# A helical minibinder against a YicC-like domain

The target is an endoribonuclease YicC-like C-terminal domain-containing protein from candidate-phyla bacteria, possibly a single domain of it.

Target sequence: MWAQKTDVTEELARLRAHLDDFALTLDKGGPVGRQLDFLIQELNREVNTVAAKADDLELSQAALGAKGVLEKMREQVQNLE

Starting binder, 68 residues: SDDEAEEAAFQREKRRLLRERERALERAEEADEDDDGDEGRRRARRFRNRALAVLQEILVDLYEKAQQ

Computed backbone of the complex, before any changes:
Amino acid sequence: MWAQKTDVTEELARLRAHLDDFALTLDKGGPVGRQLDFLIQELNREVNTVAAKADDLELSQAALGAKGVLEKMREQVQNLE
Amino acid sequence: SDDEAEEAAFQREKRRLLRERERALERAEEADEDDDGDEGRRRARRFRNRALAVLQEILVDLYEKAQQ
């Protein structure tokens, strides 16, 4: 019994904050390729931490899926420059 | 109990993220309607809003799996 298994609340809160920042940035405009790339790096950092803490198969698989999506997004962002 | 309060807060946050995702998809459609003649800018704005919607969906999925 190790209660840390679902203690990814801080990571999820930081992910949410990054998404809020991204949404606000979309309203401002500007050179969004760099901003999106930065957001993807920050999201990937938090998703990696979630994956490392996951002791549940479903959470681990969701985090790995998220990493895959983030990698594809990064390739597409580079094409938008 | 505390578990019920946590579940209620989680469901509120999930619904909020899903609503924000719907808004991002709507903004992506509005970008397609811009008549500025700059197809590159329309395409970039559409992509950015679609990307936001996908990321919000990922966050919802992570919230859900972490609660299980």

The site is mostly helical. A hydrophobic surface that includes target Leu12, Leu19, Leu26, Met73 and Leu80 is bordered by the charged Arg16, Asp20, Asp27 and Glu58. Binder helix 2 lies along this surface, while helix 1 meets the charges around target Arg16 and Asp27.

Every structure and binding outcome here comes from computation rather than experiment. Each mutant is made from the template, the best binder so far.

## The hydrophobic surface and its charged border

We begin with R27K+R48T+L52Y+K65A. Binder Arg27 forms a salt bridge with target Asp27, and Arg48 lies against target Leu26 and Val32. Leu52 covers target Phe22, Ala23 and Leu26, while Lys65 meets target Glu58 and Leu59. With these mutations, the predicted association deteriorates sharply, and no reliable pose emerges. Tyrosine may crowd the leucine's space, and threonine may lack arginine's reach.

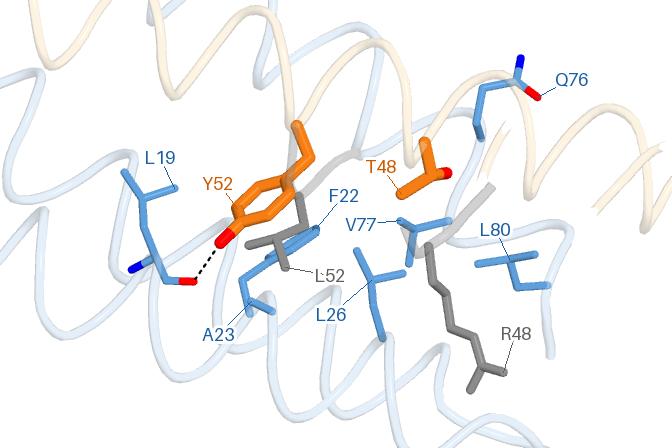
L52Y and R48T near target Leu19, Phe22, Ala23 and Leu26, with old side chains gray, new ones orange and target residues blue. Here and below, any dashes link polar atoms that lie close in one sampled model; a bond that most other predictions lack is treated as absent in the text.

Next is E20W+F47W+L55V+Y63M. Binder Glu20 pairs with target Arg16, and Phe47 rests on target Leu36, Gln76, Val77 and Leu80. Leu55 contacts target Leu19, Leu43 and Met73, and Tyr63 touches target Leu12. If these mutations are made, the binder is expected to bind far worse. Its placement becomes uncertain. Valine, shorter than leucine and less suited to helices, may underfill the central surface.

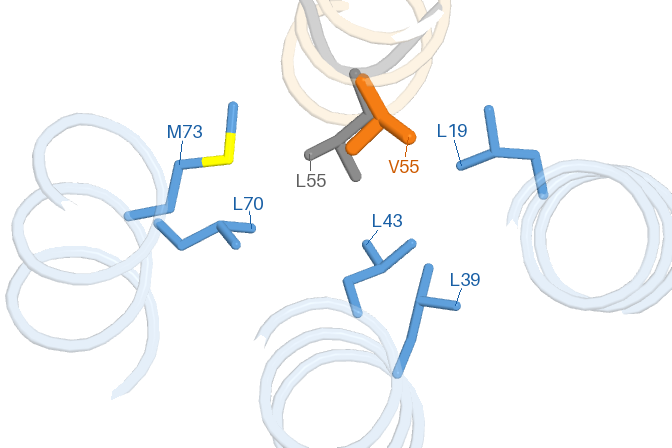
L55V overlaid on the template's pose, near target Leu19, Leu43 and Met73.

E13A+R48H+L55F+L62F revisits binder Arg48 and Leu55. It also replaces Glu13, which pairs with target Arg16, and Leu62, which sits against target Leu12, Ala62 and Ala63. The computed interface is likely far worse than the template's, with no dependable pose. Two rigid rings may fit poorly where leucines sat, and a salt bridge is removed as well.

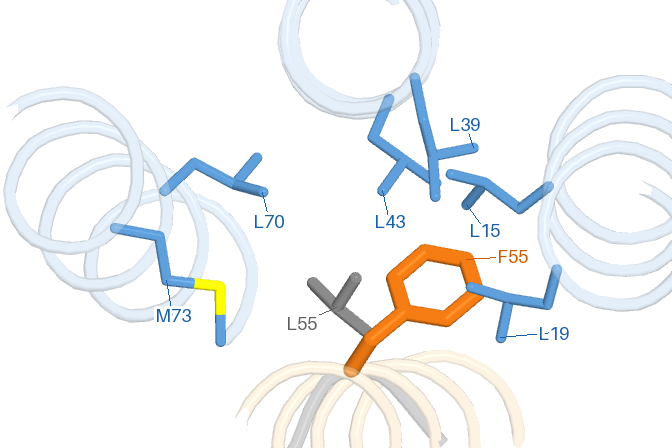
L55F overlaid on the template's pose, near target Leu19, Leu43, Leu70 and Met73.

R27E+L55M changes the binder's partner for target Asp27 and its central leucine. With this pair, the modelled association weakens greatly and the binder cannot be placed reliably. Glutamate probably repels the aspartate, so we cannot judge the flexible methionine separately.

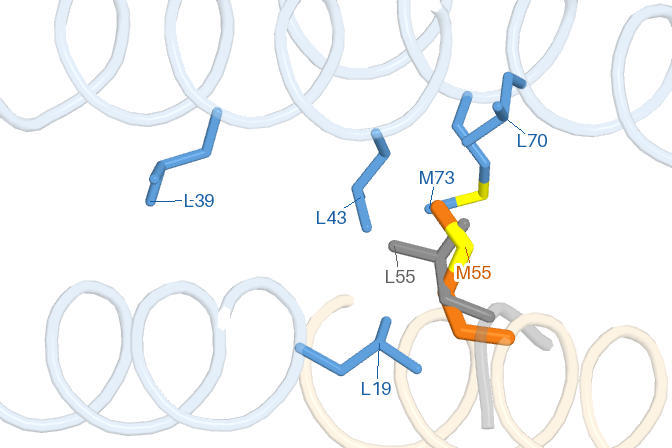
L55M among target Leu19, Leu39, Leu43, Leu70 and Met73.

E13W+R27E+L55E+L59F alters two salt-bridging residues, the central leucine and binder Leu59, which contacts target Leu12, Leu15, Arg16 and Leu19. This mutant is predicted to bind worse, and its pose is unresolved. Burying a carboxylate among hydrophobic residues should be costly, although no contacts explain why the loss is smaller than the preceding one.

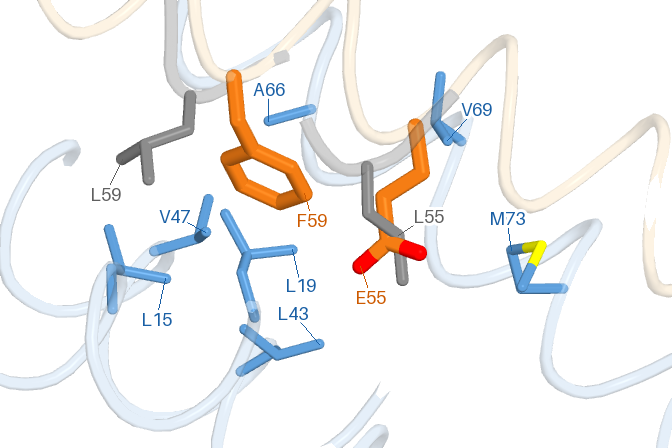
L59F and L55E near target Leu15, Leu19, Leu43 and Met73.

## The two ends of the helix 2 contact

F47I+I58L+L62V+K65S changes binder Phe47 at one end of the contact and Leu62 and Lys65 at the other. Between them, Ile58 touches target Ala66 and Val69. The predicted interface is likely much poorer than the template's, without a trustworthy pose. Three of the mutations remain hydrophobic, which suggests that shape matters too.

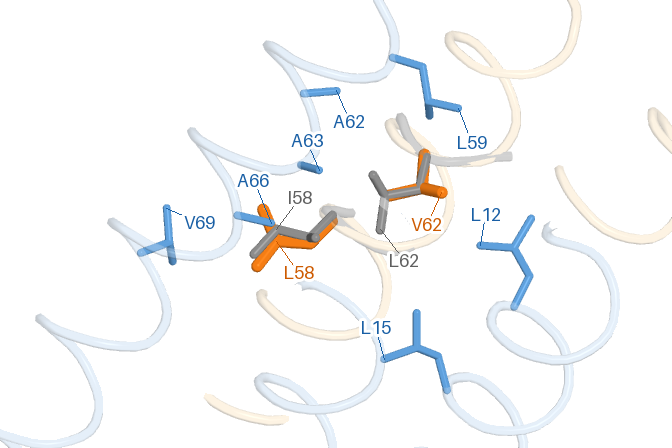
L62V and I58L overlaid on the template's pose, near target Leu12, Ala62, Ala66 and Val69.

F47L+V54I replaces the binder's ring beside target Gln76 and Leu80, and enlarges Val54, which touches target Met73. With these mutations, the computed association deteriorates severely. No clear pose remains. Leucine may not reproduce the ring's broad contact, or isoleucine may crowd the target methionine.

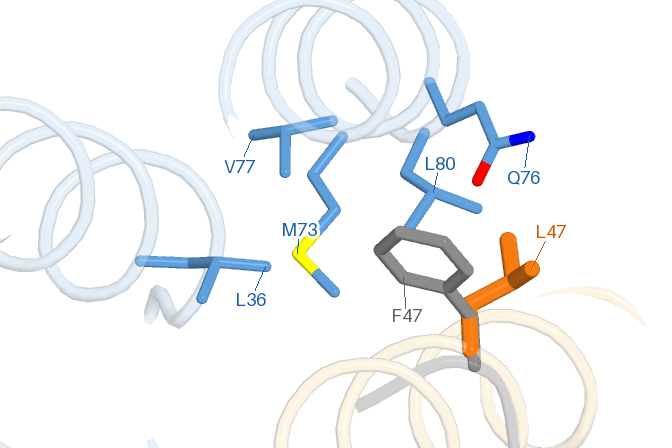
F47L overlaid on the template's pose, near target Leu36, Gln76, Val77 and Leu80.

In L17I+F47L+L52W+K65E, three familiar binder positions change along with Leu17, which lies against target Arg16. If this set is introduced, the binder is expected to bind much worse. Its position is again uncertain. Beyond the loss of phenylalanine, tryptophan may be too bulky, and the new glutamate may repel target Glu58.

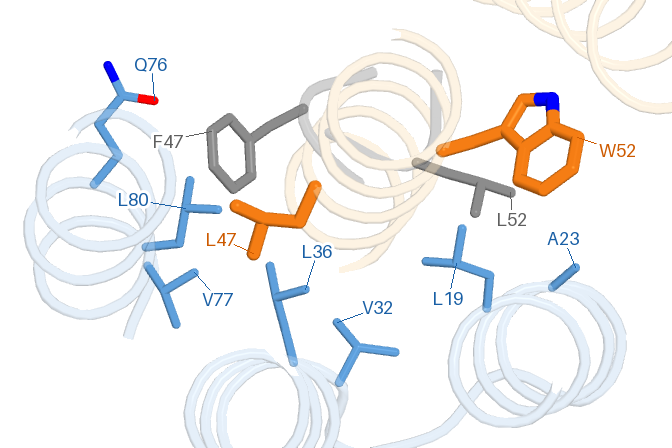
L52W and F47L overlaid on the template's pose, near target Leu19, Ala23, Val77 and Leu80.

Q56H+L62W changes binder Gln56, which only grazes target Leu19, and Leu62, beside target Leu12, Ala62 and Ala63. The modelled interface is likely far worse than the template's, and yields no firm pose. The target's small alanines probably allow a close approach that leaves little room for tryptophan.

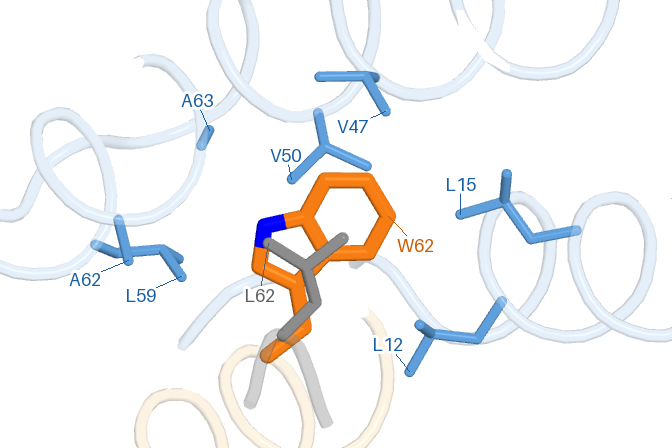
L62W near target Leu12, Leu59, Ala62 and Ala63.

## The border around target Asp27

Consider E20T+R27K. Binder Glu20 pairs with target Arg16 but lies near the like-charged target Asp20, while Arg27 pairs with target Asp27. With these mutations, the predicted association deteriorates and the pose becomes unreliable. Lysine keeps the charge but may miss arginine's hydrogen-bond geometry. Losing the glutamate's bridge could equally be responsible.

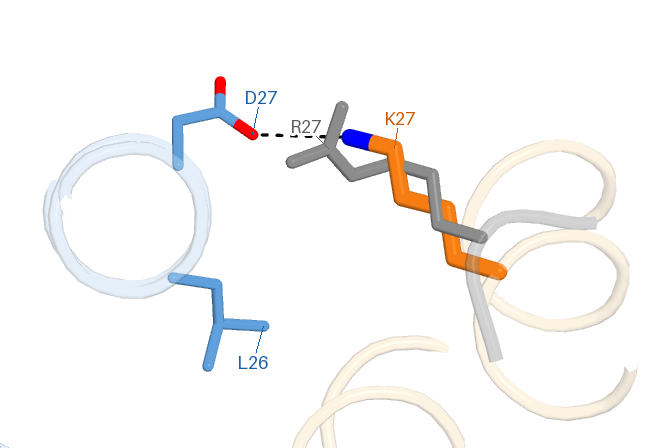
R27K beside target Leu26 and Asp27.

In E22R+N49Y, binder Glu22 has no consistent target contact, and Asn49 only brushes target Leu26. If both are mutated, the binder is predicted to bind far better, and this mutant becomes the template. Tyr49 rests against target Leu26 and hydrogen-bonds to target Asp27 and to the backbone of both residues. Binder Ala44 gains contact with target Leu80, while Leu55 loses target Leu43.

Tyrosine probably spans a gap that asparagine cannot, offering a ring for packing and a hydroxyl for polar partners. Binder Arg22 makes no lasting contact, but it could contribute through overall charge or helix stability.

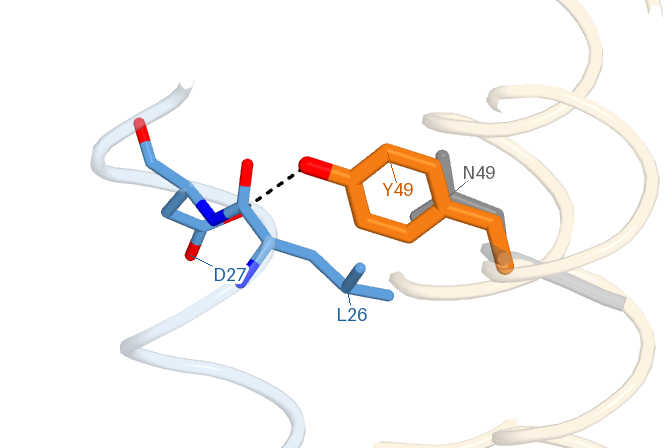
N49Y beside target Leu26 and Asp27.

## The surface around target Leu19 and Met73

E13M+R27I+F47L+L55F replaces the binder's salt-bridge partners for target Arg16 and Asp27. In this template, Phe47 contacts target Gln76 and Leu80, and Leu55 contacts target Leu19, Leu70 and Met73. The computed interface is likely far worse than the template's. Both bridges vanish, Leu47 keeps the ring's partners, and Phe55 additionally reaches target Leu39, Ile40 and Leu43. The extra contacts may reflect crowding, or may simply fail to repay the lost bridges.

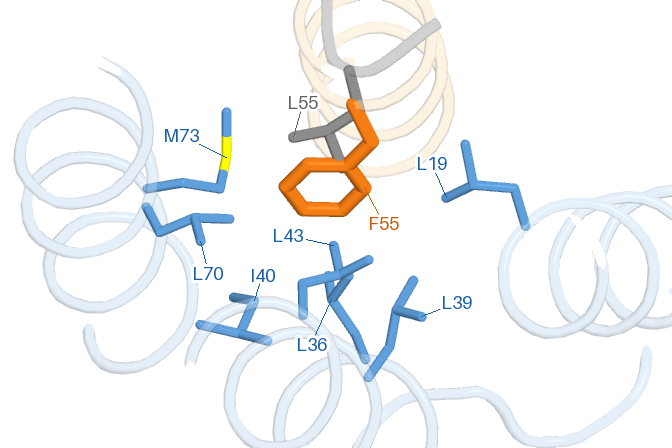
L55F among target Leu19, Leu39, Ile40, Leu43, Leu70 and Met73.

Now take R48H+Q56L+D61N+Y63F. Binder Arg48 lies on target Leu26, Val32 and Leu36, and Tyr63 on target Leu12. Gln56 and Asp61 only skim target Leu19 and Ala62, respectively. With these mutations, the predicted association improves, and all four join the template.

His48 settles among target Phe22, Leu26, Met73, Gln76, Val77 and Leu80, hydrogen-bonding to the Met73 backbone. Leu56 now presses against target Leu19, Phe63 retains target Leu12, and Asn61 has no stable partner. Nearby contacts rearrange: binder Ala44 gains target Asn79, Arg45 gains target Leu80, Phe47 trades target Leu80 for Lys72, and Leu52 releases target Phe22 and Leu26.

A compact polar ring plausibly suits a hydrophobic recess with an available backbone group, and leucine extends the nonpolar face. Neither earns sole credit. R48H also appears in the much poorer mutant containing L55F and L62F, so it does not guarantee a gain.

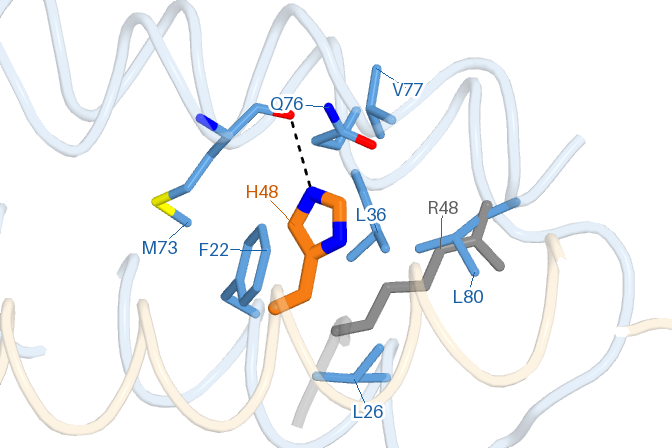
R48H among target Phe22, Leu26, Met73, Gln76, Val77 and Leu80.

F47E+L62E changes binder Phe47, now against target Lys72, Met73 and Gln76, and Leu62, against target Leu12, Leu59 and Ala62. This mutant is expected to bind far worse. The binder shifts, with Glu47 losing target Lys72 and Glu62 lying against target Val8 and Leu59, near the like-charged Asp56. Salt bridges on helix 1 rearrange, and binder Arg41 reaches target Leu26 and Gly29. Repulsion and the cost of stripping water from carboxylates probably outweigh those new contacts.

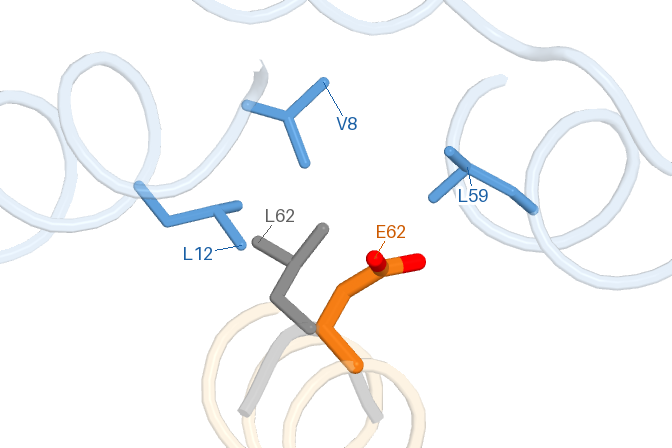
L62E near target Val8, Leu12 and Leu59, with the template overlaid on the mutant's pose.

## Helix 1 and its neighbours on helix 2

In R16I+R41K, binder Arg16 pairs with target Asp20 but also approaches the target's own Arg16. Binder Arg41 lightly touches target Asn79, Leu80 and Glu81. The predicted interface is likely about equal to that of the template, which we keep. Ile16 grazes target Arg16, Lys41 retains the light contacts, and binder Glu20 gains a bridge to target Arg16. This bridge and the reduced repulsion may offset the lost pairing.

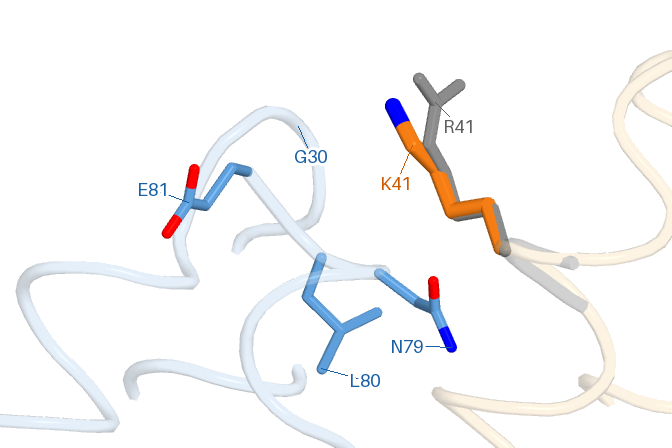
R41K near target Gly30, Asn79, Leu80 and Glu81.

E13Q+E20D alters binder Glu13, which lies against and pairs with target Arg16, and Glu20, near target Asp20. With this pair, the modelled association seems to hold, and the template is unchanged. Gln13 only brushes the arginine, while binder Asp20 still faces a like charge. The lost bridge apparently contributes little here, perhaps because water competes for it.

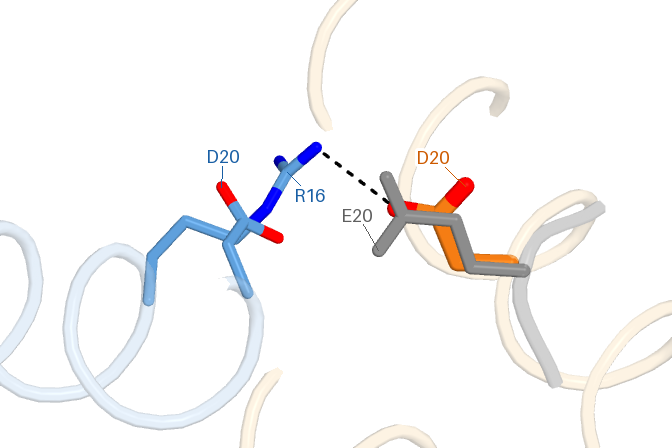
E20D near target Arg16 and Asp20.

E20R+A51P+L55M+L62E changes binder Glu20 and Leu62 again, along with Ala51, which touches target Met73, and Leu55, now on target Leu19, Ala66, Val69, Leu70 and Met73. If these mutations are made, the binder is predicted to bind far worse, with no reliable pose. Proline probably disrupts helix 2, and Glu62 again brings charge to a nonpolar patch, masking any benefit of arginine near target Asp20.

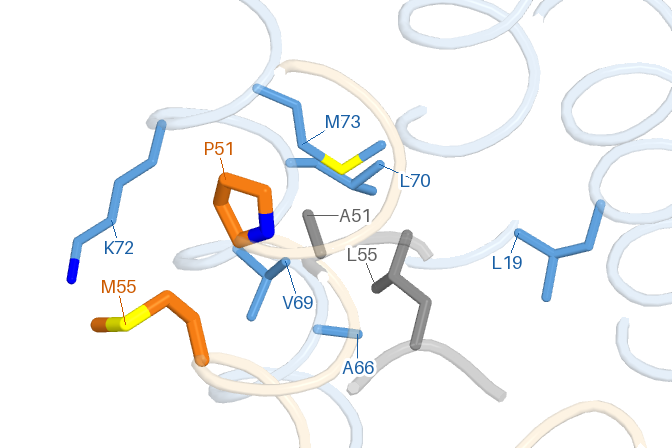
L55M and A51P overlaid on the template's pose, near target Leu19, Val69, Leu70 and Met73.

## The whole interface

The best design carries E22R+N49Y and R48H+Q56L+D61N+Y63F. Its interface is modelled with confidence, and it is predicted to bind far better than the starting binder.

Final sequence: SDDEAEEAAFQREKRRLLRERRRALERAEEADEDDDGDEGRRRARRFHYRALAVLLEILVNLFEKAQQ

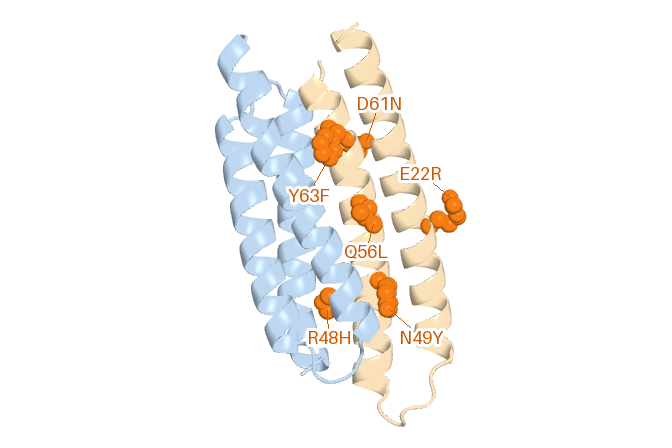
The final complex, with the target pale blue, the binder pale orange and side chains that differ from the start as orange spheres.

The predictions favor a helix with a largely aliphatic face, in which binder Ala51, Leu52, Leu55, Leu56, Ile58, Leu59 and Leu62 are flanked by Phe47 and Phe63. Every mutant replacing Phe47, Leu52, Leu55 or Leu62 fares worse, though always in the company of other mutations.

Near target Leu26, they favor rings that both pack and hydrogen-bond: binder His48 toward the target Met73 backbone, and binder Tyr49 toward target Asp27. They also favor keeping binder Arg27 opposite that aspartate, whereas binder positions 13, 16, 20 and 41 tolerate some change.

The features to avoid, by these predictions, are acidic side chains on the hydrophobic face, bulky rings or shorter branches in place of its leucines, and proline within helix 2.